# Editing a minibinder against chloramphenicol phosphotransferase

The target was chloramphenicol phosphotransferase from Vibrio, possibly a single domain of it. The site was a largely helical surface with neighbouring loops, where hydrophobic side chains lay among charged and polar ones.

Target sequence: MDVIVLNGASSAGKSSIVSALQQELSEHYLHIGIDSFITMMPTRVNKLGSPDTISDGFYWETQPNKTLKIQSGSYGKLVNNAYRTTVKHLLNSGLRVIVDDVMNGGAEQKAWLDVLGSHKSLFVGVMCSEDELVRRELLRENRINGSALEQARRVHIGVSYDLCVSTSENSLEECVQAIKKHITKRLRATP

Starting binder, 64 residues: SEAEQLAAVRRYMMKKLGLTAEQLAKKPPELLVGIARNLASSAFGKDNPNDVTEEEFARFLASV

The site included target Val134, Leu138, Leu139 and Leu149, the acidic Glu130, Asp131, Glu137 and Glu141, the basic Arg135 and Arg153, and loop residues Asn65 and Asn145. All structures and binding changes here were predicted by computation, not observed in experiments.

Each trial edited the baseline, meaning the best design so far, which was initially the starting binder. Edited residues always belong to the binder.

## Trial 1: L17W and K27M

Leu17 in helix 1 touched target Asp131, while loop residue Lys27 lay against target Leu138 and hydrogen-bonded to the Arg140 backbone. Swapping in L17W and K27M gave a far weaker predicted binder, and the baseline stayed. The complex could not be modelled reliably, so no contacts were available to explain the loss.

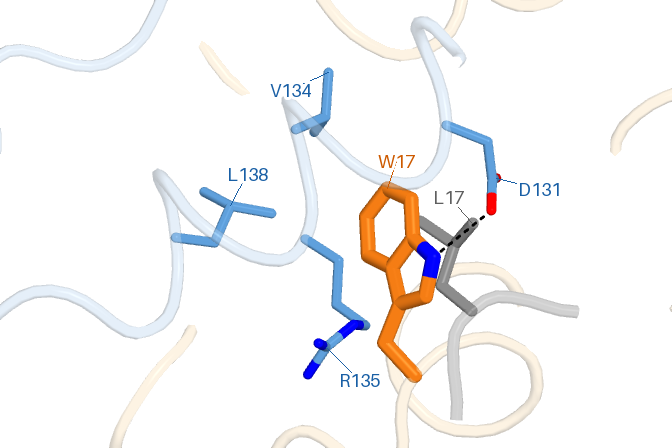
L17W near target Asp131, Val134, Arg135 and Leu138, with the old side chain gray, the new one orange and target residues blue. Here and below, any dashes link polar atoms that lie close in one sampled model; the discussion ignores those that don't recur across predictions.

## Trial 2: L31F and L32V

In helix 3, Leu31 touched target Asn145 and Leu32 touched target Leu138. Relative to the baseline, L31F with L32V weakened the predicted association and was dropped. Phe31 additionally reached target Gly146, but binder Val32 and Ile35 both lost Leu138. Thinner cover over that hydrophobic side chain may have outweighed the ring's extra reach.

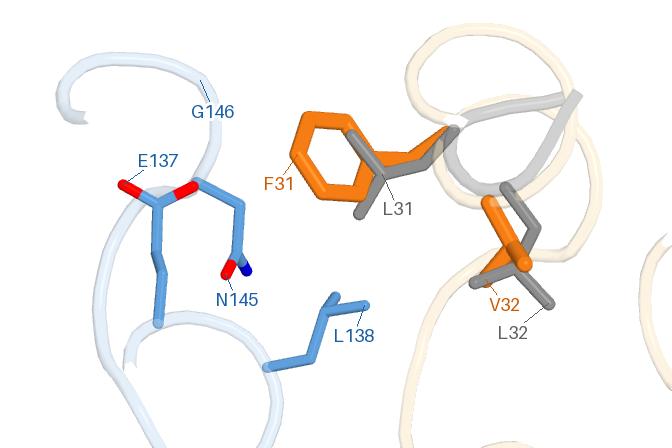
L31F and L32V beside target Glu137, Leu138, Asn145 and Gly146.

## Trial 3: K26V and N38S

Lys26 in helix 2 formed a salt bridge with target Glu141. Asn38 in helix 3 rested against target Leu149 and Arg153, hydrogen-bonding to Arg153 and the Asn65 backbone. Following K26V and N38S, the complex showed greatly impaired binding in the model, and neither edit was kept.

The salt bridge disappeared, and Ser38 retained only its backbone hydrogen bond to Arg153. Either loss could have driven the decline.

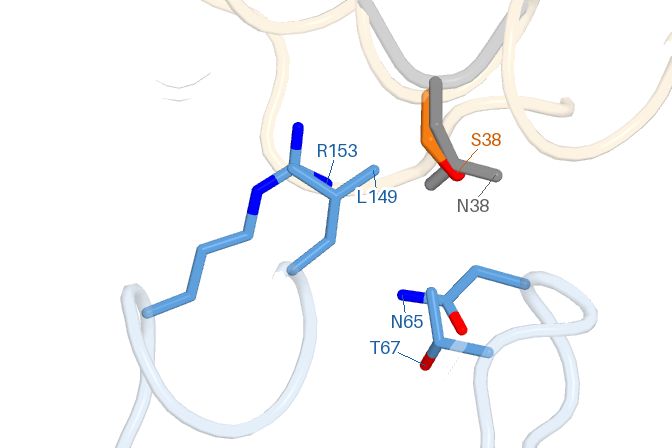
N38S among target Asn65, Thr67, Leu149 and Arg153.

## Trial 4: L31R and I35K

Leu31 contacted target Asn145, and Ile35, a turn along helix 3, covered target Val134 and Leu138. Predicted binding under L31R and I35K was impaired, so the baseline stood.

Both positions kept their contacts, and Lys35 added a salt bridge to target Glu137 and a hydrogen bond to Asn145. However, binder Lys26 lost its bridge to target Glu141. That loss, or the cost of stripping water from a charge beside hydrophobic residues, may have outweighed the gains.

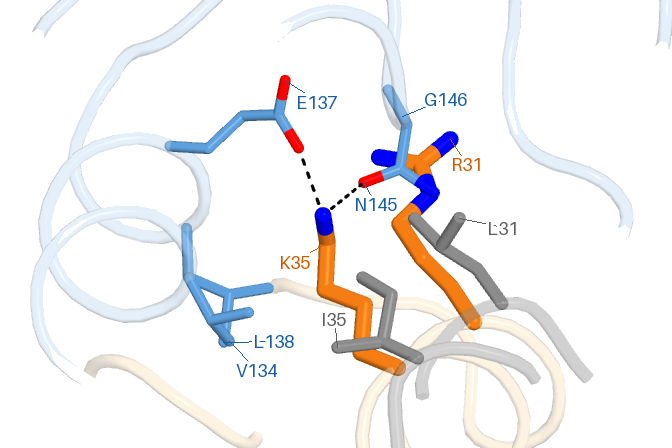
I35K and L31R with target Val134, Glu137, Leu138 and Asn145.

## Trial 5: K16Y and L17I

In helix 1, Lys16 grazed target Asp131 and Leu17 rested against it. With K16Y and L17I, computed affinity diminished versus the baseline, and the pair was dropped.

Tyr16 hydrogen-bonded to Asp131, and Ile17 reached target Arg135. Meanwhile, binder Met13 and Leu19 lost target Leu138 and Arg135, respectively, suggesting that the local gains disturbed neighbouring packing.

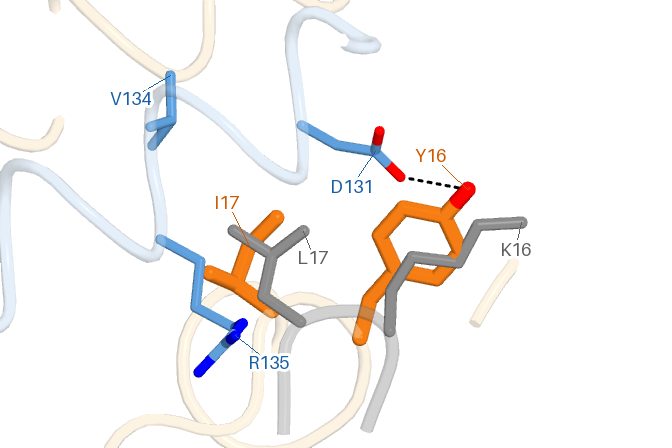
L17I and K16Y beside target Asp131, Val134 and Arg135.

## Trial 6: K16R and L17P

The same binder residues next to target Asp131 changed again. Introducing K16R and L17P left a weaker predicted binder, which was set aside.

Arg16 formed a salt bridge with Asp131, and the Pro17 backbone hydrogen-bonded to target Arg135. Farther away, binder Gln23 lost target Leu139, and binder Leu32 and Ile35 lost target Leu138. Proline lacks the amide hydrogen that helices rely on and may have shifted how the binder sat.

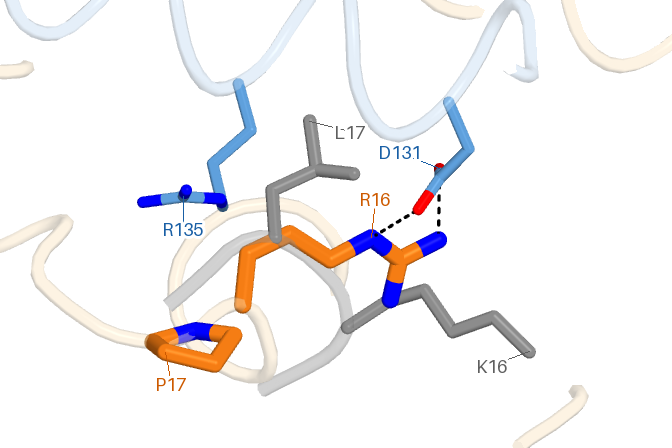
L17P and K16R near target Asp131 and Arg135, with the old binder overlaid on the new pose.

## Trial 7: Y12N and N38T

Tyr12 in helix 1 only brushed target Asp131, whereas Asn38 spanned target Asn65, Leu149 and Arg153. Compared with the baseline, Y12N and N38T weakened the modelled association and were not kept.

Asn12 made no persistent contact. Thr38 still met Leu149 and Arg153 but lacked asparagine's side-chain hydrogen bonds, and binder Met13 and Ile35 lost target Leu138. Threonine branches close to the backbone and perhaps fitted this helical position poorly.

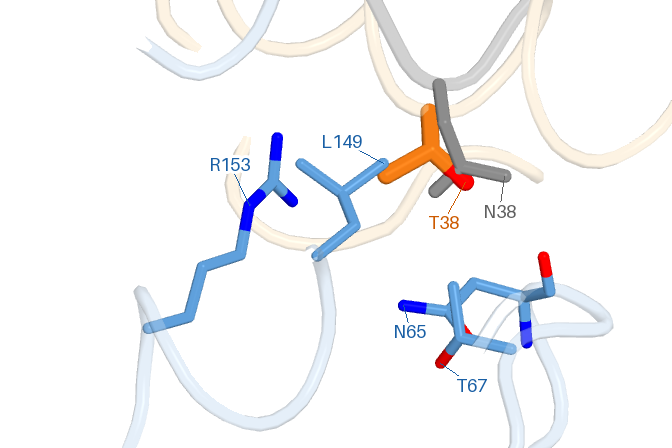
N38T among target Asn65, Thr67, Leu149 and Arg153.

## Trial 8: I35P and L39M

Within helix 3, Ile35 touched target Val134 and Leu138, and Leu39 touched target Glu130 and Val134. After I35P and L39M, the complex showed severely impaired predicted binding, and the baseline remained. No dependable binding arrangement emerged. Proline plausibly disrupted the helix, although its effect could not be separated from the methionine's.

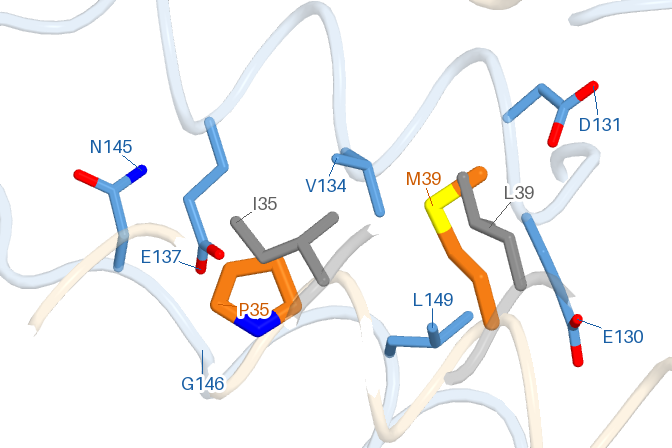
L39M and I35P with target Glu130, Val134, Glu137 and Leu149.

## Trial 9: I35Y and N38S

Ile35 sat over target Val134 and Leu138, and Asn38 bridged target Asn65, Leu149 and Arg153. Computed binding under I35Y and N38S was impaired, and both were dropped.

Tyr35 added hydrogen bonds to target Glu137, Asn145 and the Gly146 backbone. Ser38 again kept only its backbone bond to Arg153, and binder Ser42 lost its own bond to that arginine. The tyrosine's contacts apparently could not offset a looser hold around Arg153.

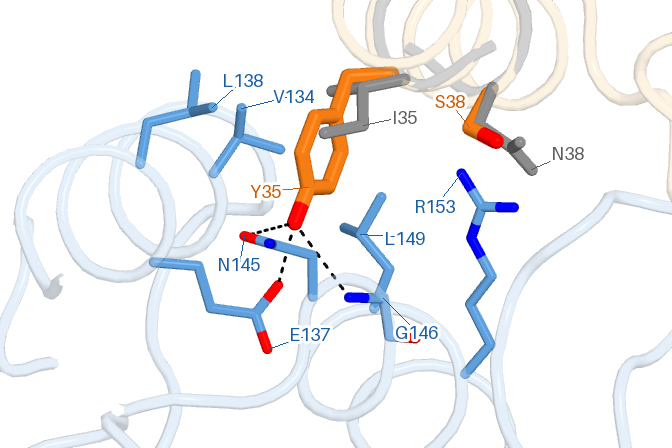
I35Y and N38S with target Val134, Glu137, Asn145, Gly146 and Arg153.

## Trial 10: N38A and S41G

Asn38 engaged target Asn65, Leu149 and Arg153, while Ser41, also in helix 3, skimmed Arg153. With N38A and S41G, predicted affinity fell far below the baseline, which stayed.

Ala38 made only marginal contacts, and Gly41 none that lasted. Alanine was probably too small for this space, and glycine's flexibility may also have loosened the helix.

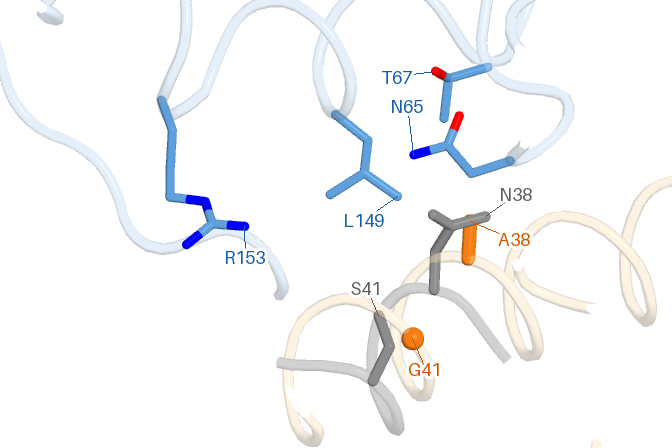
N38A and S41G near target Asn65, Thr67, Leu149 and Arg153.

## Trial 11: K26R and I35V

Lys26 paired with target Glu141, and Ile35 contacted target Val134 and Leu138. Swapping in K26R and I35V left about as good a predicted binder, so the baseline was not replaced. Arg26 kept the salt bridge, and Val35 kept Val134 while losing Leu138. Conserving charge and hydrophobic character seemed sufficient.

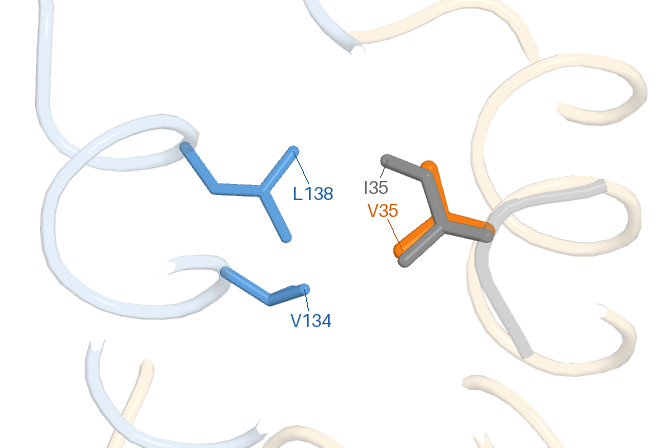
I35V beside target Val134 and Leu138.

## Trial 12: Q23I and S42K

Gln23 in helix 2 touched target Leu139, and Ser42 in helix 3 hydrogen-bonded to target Glu130 and Arg153. Relative to the baseline, Q23I and S42K hardly altered the predicted association and were not carried forward.

Ile23 made only glancing contacts, while Lys42 traded serine's hydrogen bonds for a salt bridge with Glu130. Gains and losses may have roughly cancelled.

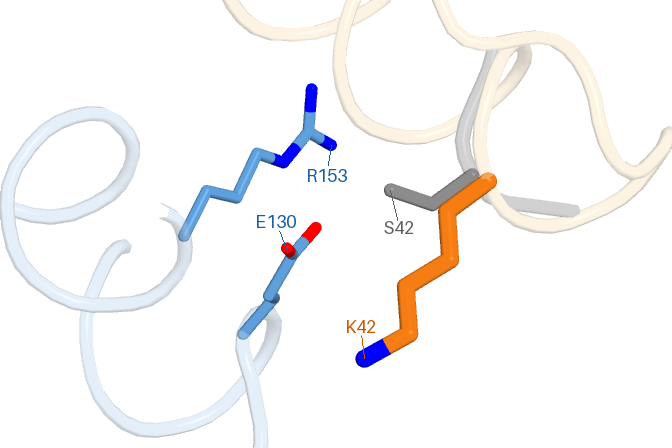
S42K with target Glu130 and Arg153.

## Trial 13: I35L and P49Y

Ile35 lay against target Val134 and Leu138, and loop residue Pro49 against target Asn65. Following I35L and P49Y, the complex showed improved predicted binding, and this design became the baseline.

Both new residues kept the same partners, and binder Asn38 gained a hydrogen bond to the Asn65 side chain. Leucine's preference for helices or tyrosine's broader surface could have helped, but the similar contacts did not single out either edit.

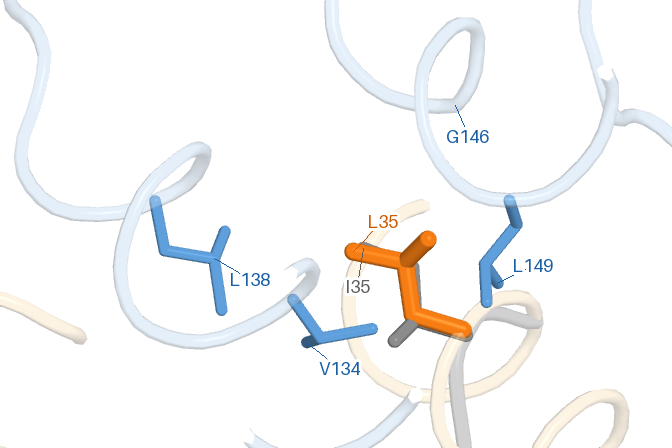
I35L among target Val134, Leu138, Gly146 and Leu149.

## Trial 14: L35R and S41F

In the new baseline, Leu35 covered target Val134 and Leu138, and Ser41 scarcely reached target Arg153. Modelled binding under L35R and S41F was greatly impaired, and the edits were discarded.

Arg35 left Leu138 and hydrogen-bonded to the backbone of target Lys66, while Phe41 remained peripheral. Binder Asn38 lost side-chain hydrogen bonds to target Asn65 and Arg153. A long, charged residue at position 35 may have unsettled its neighbour along the helix.

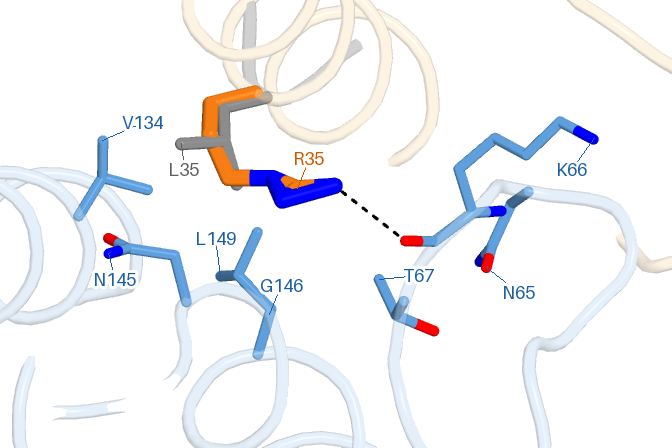
L35R near target Asn65, Lys66, Val134 and Leu149.

## Trial 15: L17F and N38L

Leu17 now touched target Asp131, Val134 and Arg135. Asn38 lay among target Asn65, Leu149 and Arg153, hydrogen-bonding to Asn65 and Arg153. With L17F and N38L, predicted affinity improved over the baseline, and both were carried forward alongside I35L and P49Y.

Phe17 kept the same partners. Leu38 gave up the side-chain hydrogen bonds but preserved the packing and its backbone bond to Arg153. Binder Lys16 gained a salt bridge to Asp131, and binder Lys27 gained hydrogen bonds to target Asn145 and the Leu138 backbone, although some packing elsewhere was lost. Filling the space at position 38 may have mattered more than polarity, though Phe17 could also have supplied the gain.

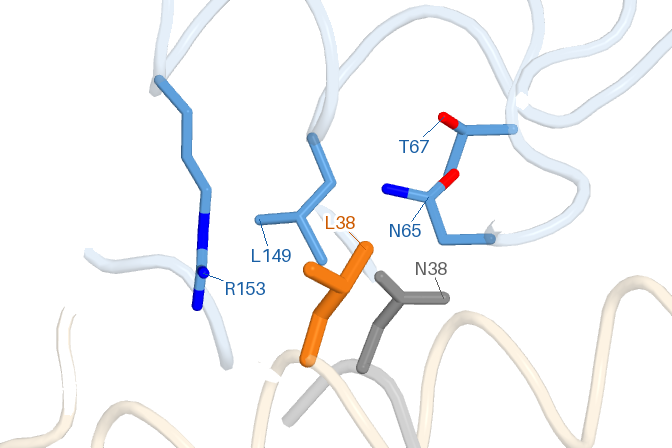
N38L among target Asn65, Thr67, Leu149 and Arg153.

## Trial 16: L38Y and Y49P

Leu38 contacted target Asn65, Leu149 and Arg153, while Tyr49 lay against Asn65 and hydrogen-bonded to its backbone. Introducing L38Y and Y49P produced a much weaker predicted binder, and the baseline held.

Tyr38 added a hydrogen bond to Asn65 and reached target Thr67, but Pro49 only skimmed the surface. Binder Leu31 and Leu32 lost target Gly146 and Leu138, respectively. The larger ring may have displaced helix 3, and removing Tyr49 may have compounded the cost.

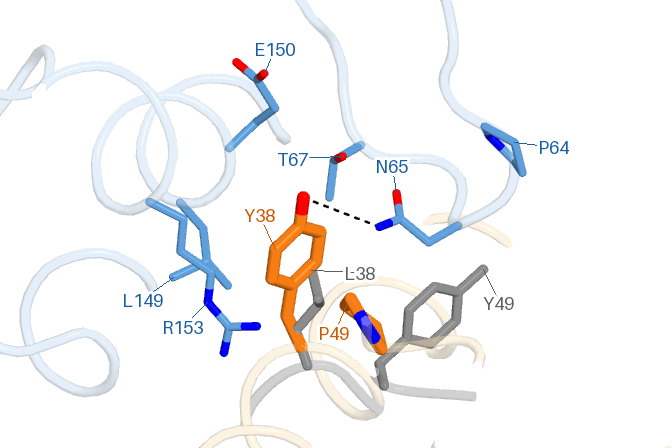
L38Y and Y49P with target Asn65, Thr67, Leu149 and Arg153.

## Trial 17: L32I and L38Q

Leu32 touched target Leu138, and Leu38 sat among target Asn65, Leu149 and Arg153. Against the baseline, L32I and L38Q sharply weakened the computed association and were dropped.

Gln38 hydrogen-bonded to target Asn65, Glu130 and the Leu149 backbone. However, Ile32 hardly reached Leu138, and binder Leu35 lost target Val134. The added polar bonds apparently did not repay the lost hydrophobic packing.

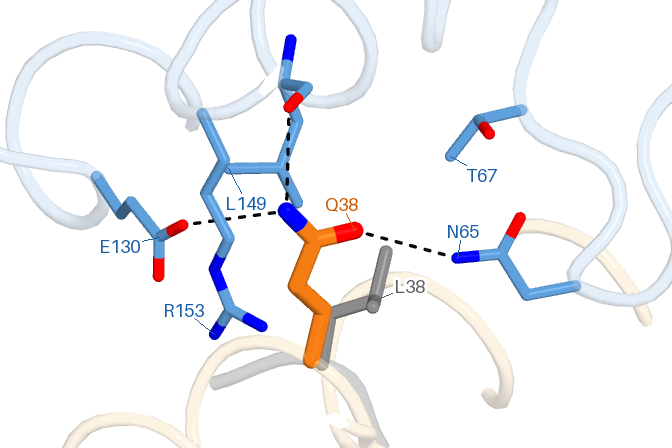
L38Q among target Asn65, Glu130, Leu149 and Arg153.

## Trial 18: K16N and L31M

Lys16 formed a salt bridge with target Asp131, and Leu31 rested on target Asn145 and Gly146. Following K16N and L31M, the complex showed greatly impaired predicted binding, and the baseline was retained.

Met31 kept the same partners, but Asn16 made no lasting contact, and binder Lys27 lost its hydrogen bond to the target Arg140 backbone. Losing these polar anchors was a plausible cause, though an effect of methionine could not be excluded.

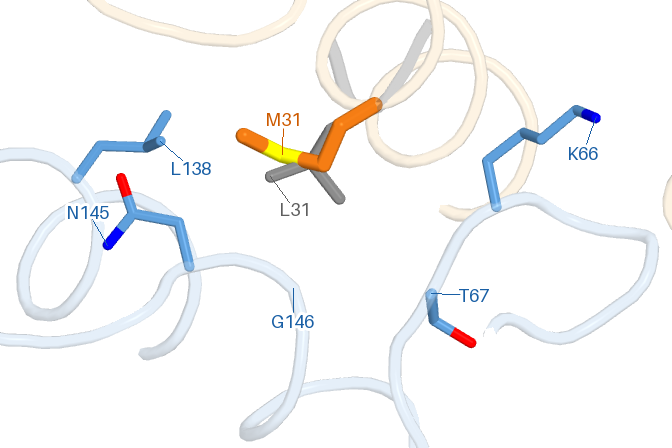
L31M near target Lys66, Leu138, Asn145 and Gly146.

## The final design and what the target wants

The best design came from trial 15 and carried L17F, I35L, N38L and P49Y. It was predicted to bind far better than the start, with a confidently modelled interface.

Final binder: SEAEQLAAVRRYMMKKFGLTAEQLAKKPPELLVGLARLLASSAFGKDNYNDVTEEEFARFLASV

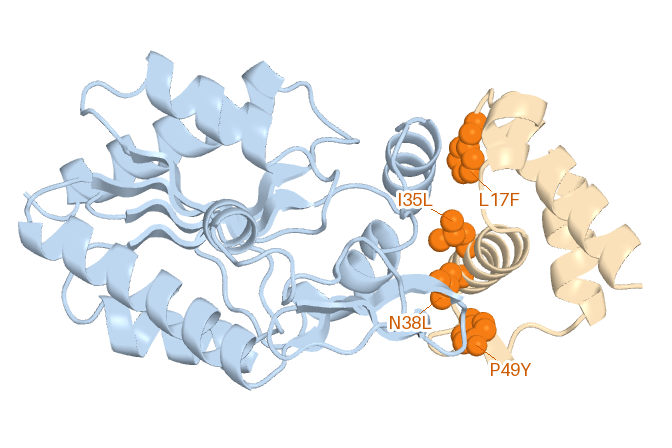
The whole final complex, with the target pale blue, the binder pale orange and side chains that differ from the start as orange spheres.

Because the edits came in pairs, preferences at single positions remain inferences. The predictions favored an intact helix 3 with a hydrophobic face. Binder Leu31 met target Asn145 and Gly146, while binder Leu32, Leu35, Leu38 and Leu39 together covered target Val134, Leu138 and Leu149. Position 35 suited an aliphatic side chain, and designs with lysine, arginine, tyrosine or proline there fared worse. Position 38 suited leucine or the similarly shaped asparagine, whereas designs with smaller residues, glutamine or tyrosine lost ground.

Around this core, the predictions favored aromatic residues at binder positions 17 and 49, with phenylalanine beside target Val134 and Arg135 and tyrosine against target Asn65. They also favored positive charges at binder positions 16 and 26, facing target Asp131 and Glu141. Binder Lys27 supplied hydrogen bonds to the target backbone, and binder position 42 suited a polar partner for target Glu130.

The predictions argued against proline or glycine in the contacting helices, against replacing binder Leu32 with valine or isoleucine, and against adding hydrogen bonds at the expense of existing packing and salt bridges.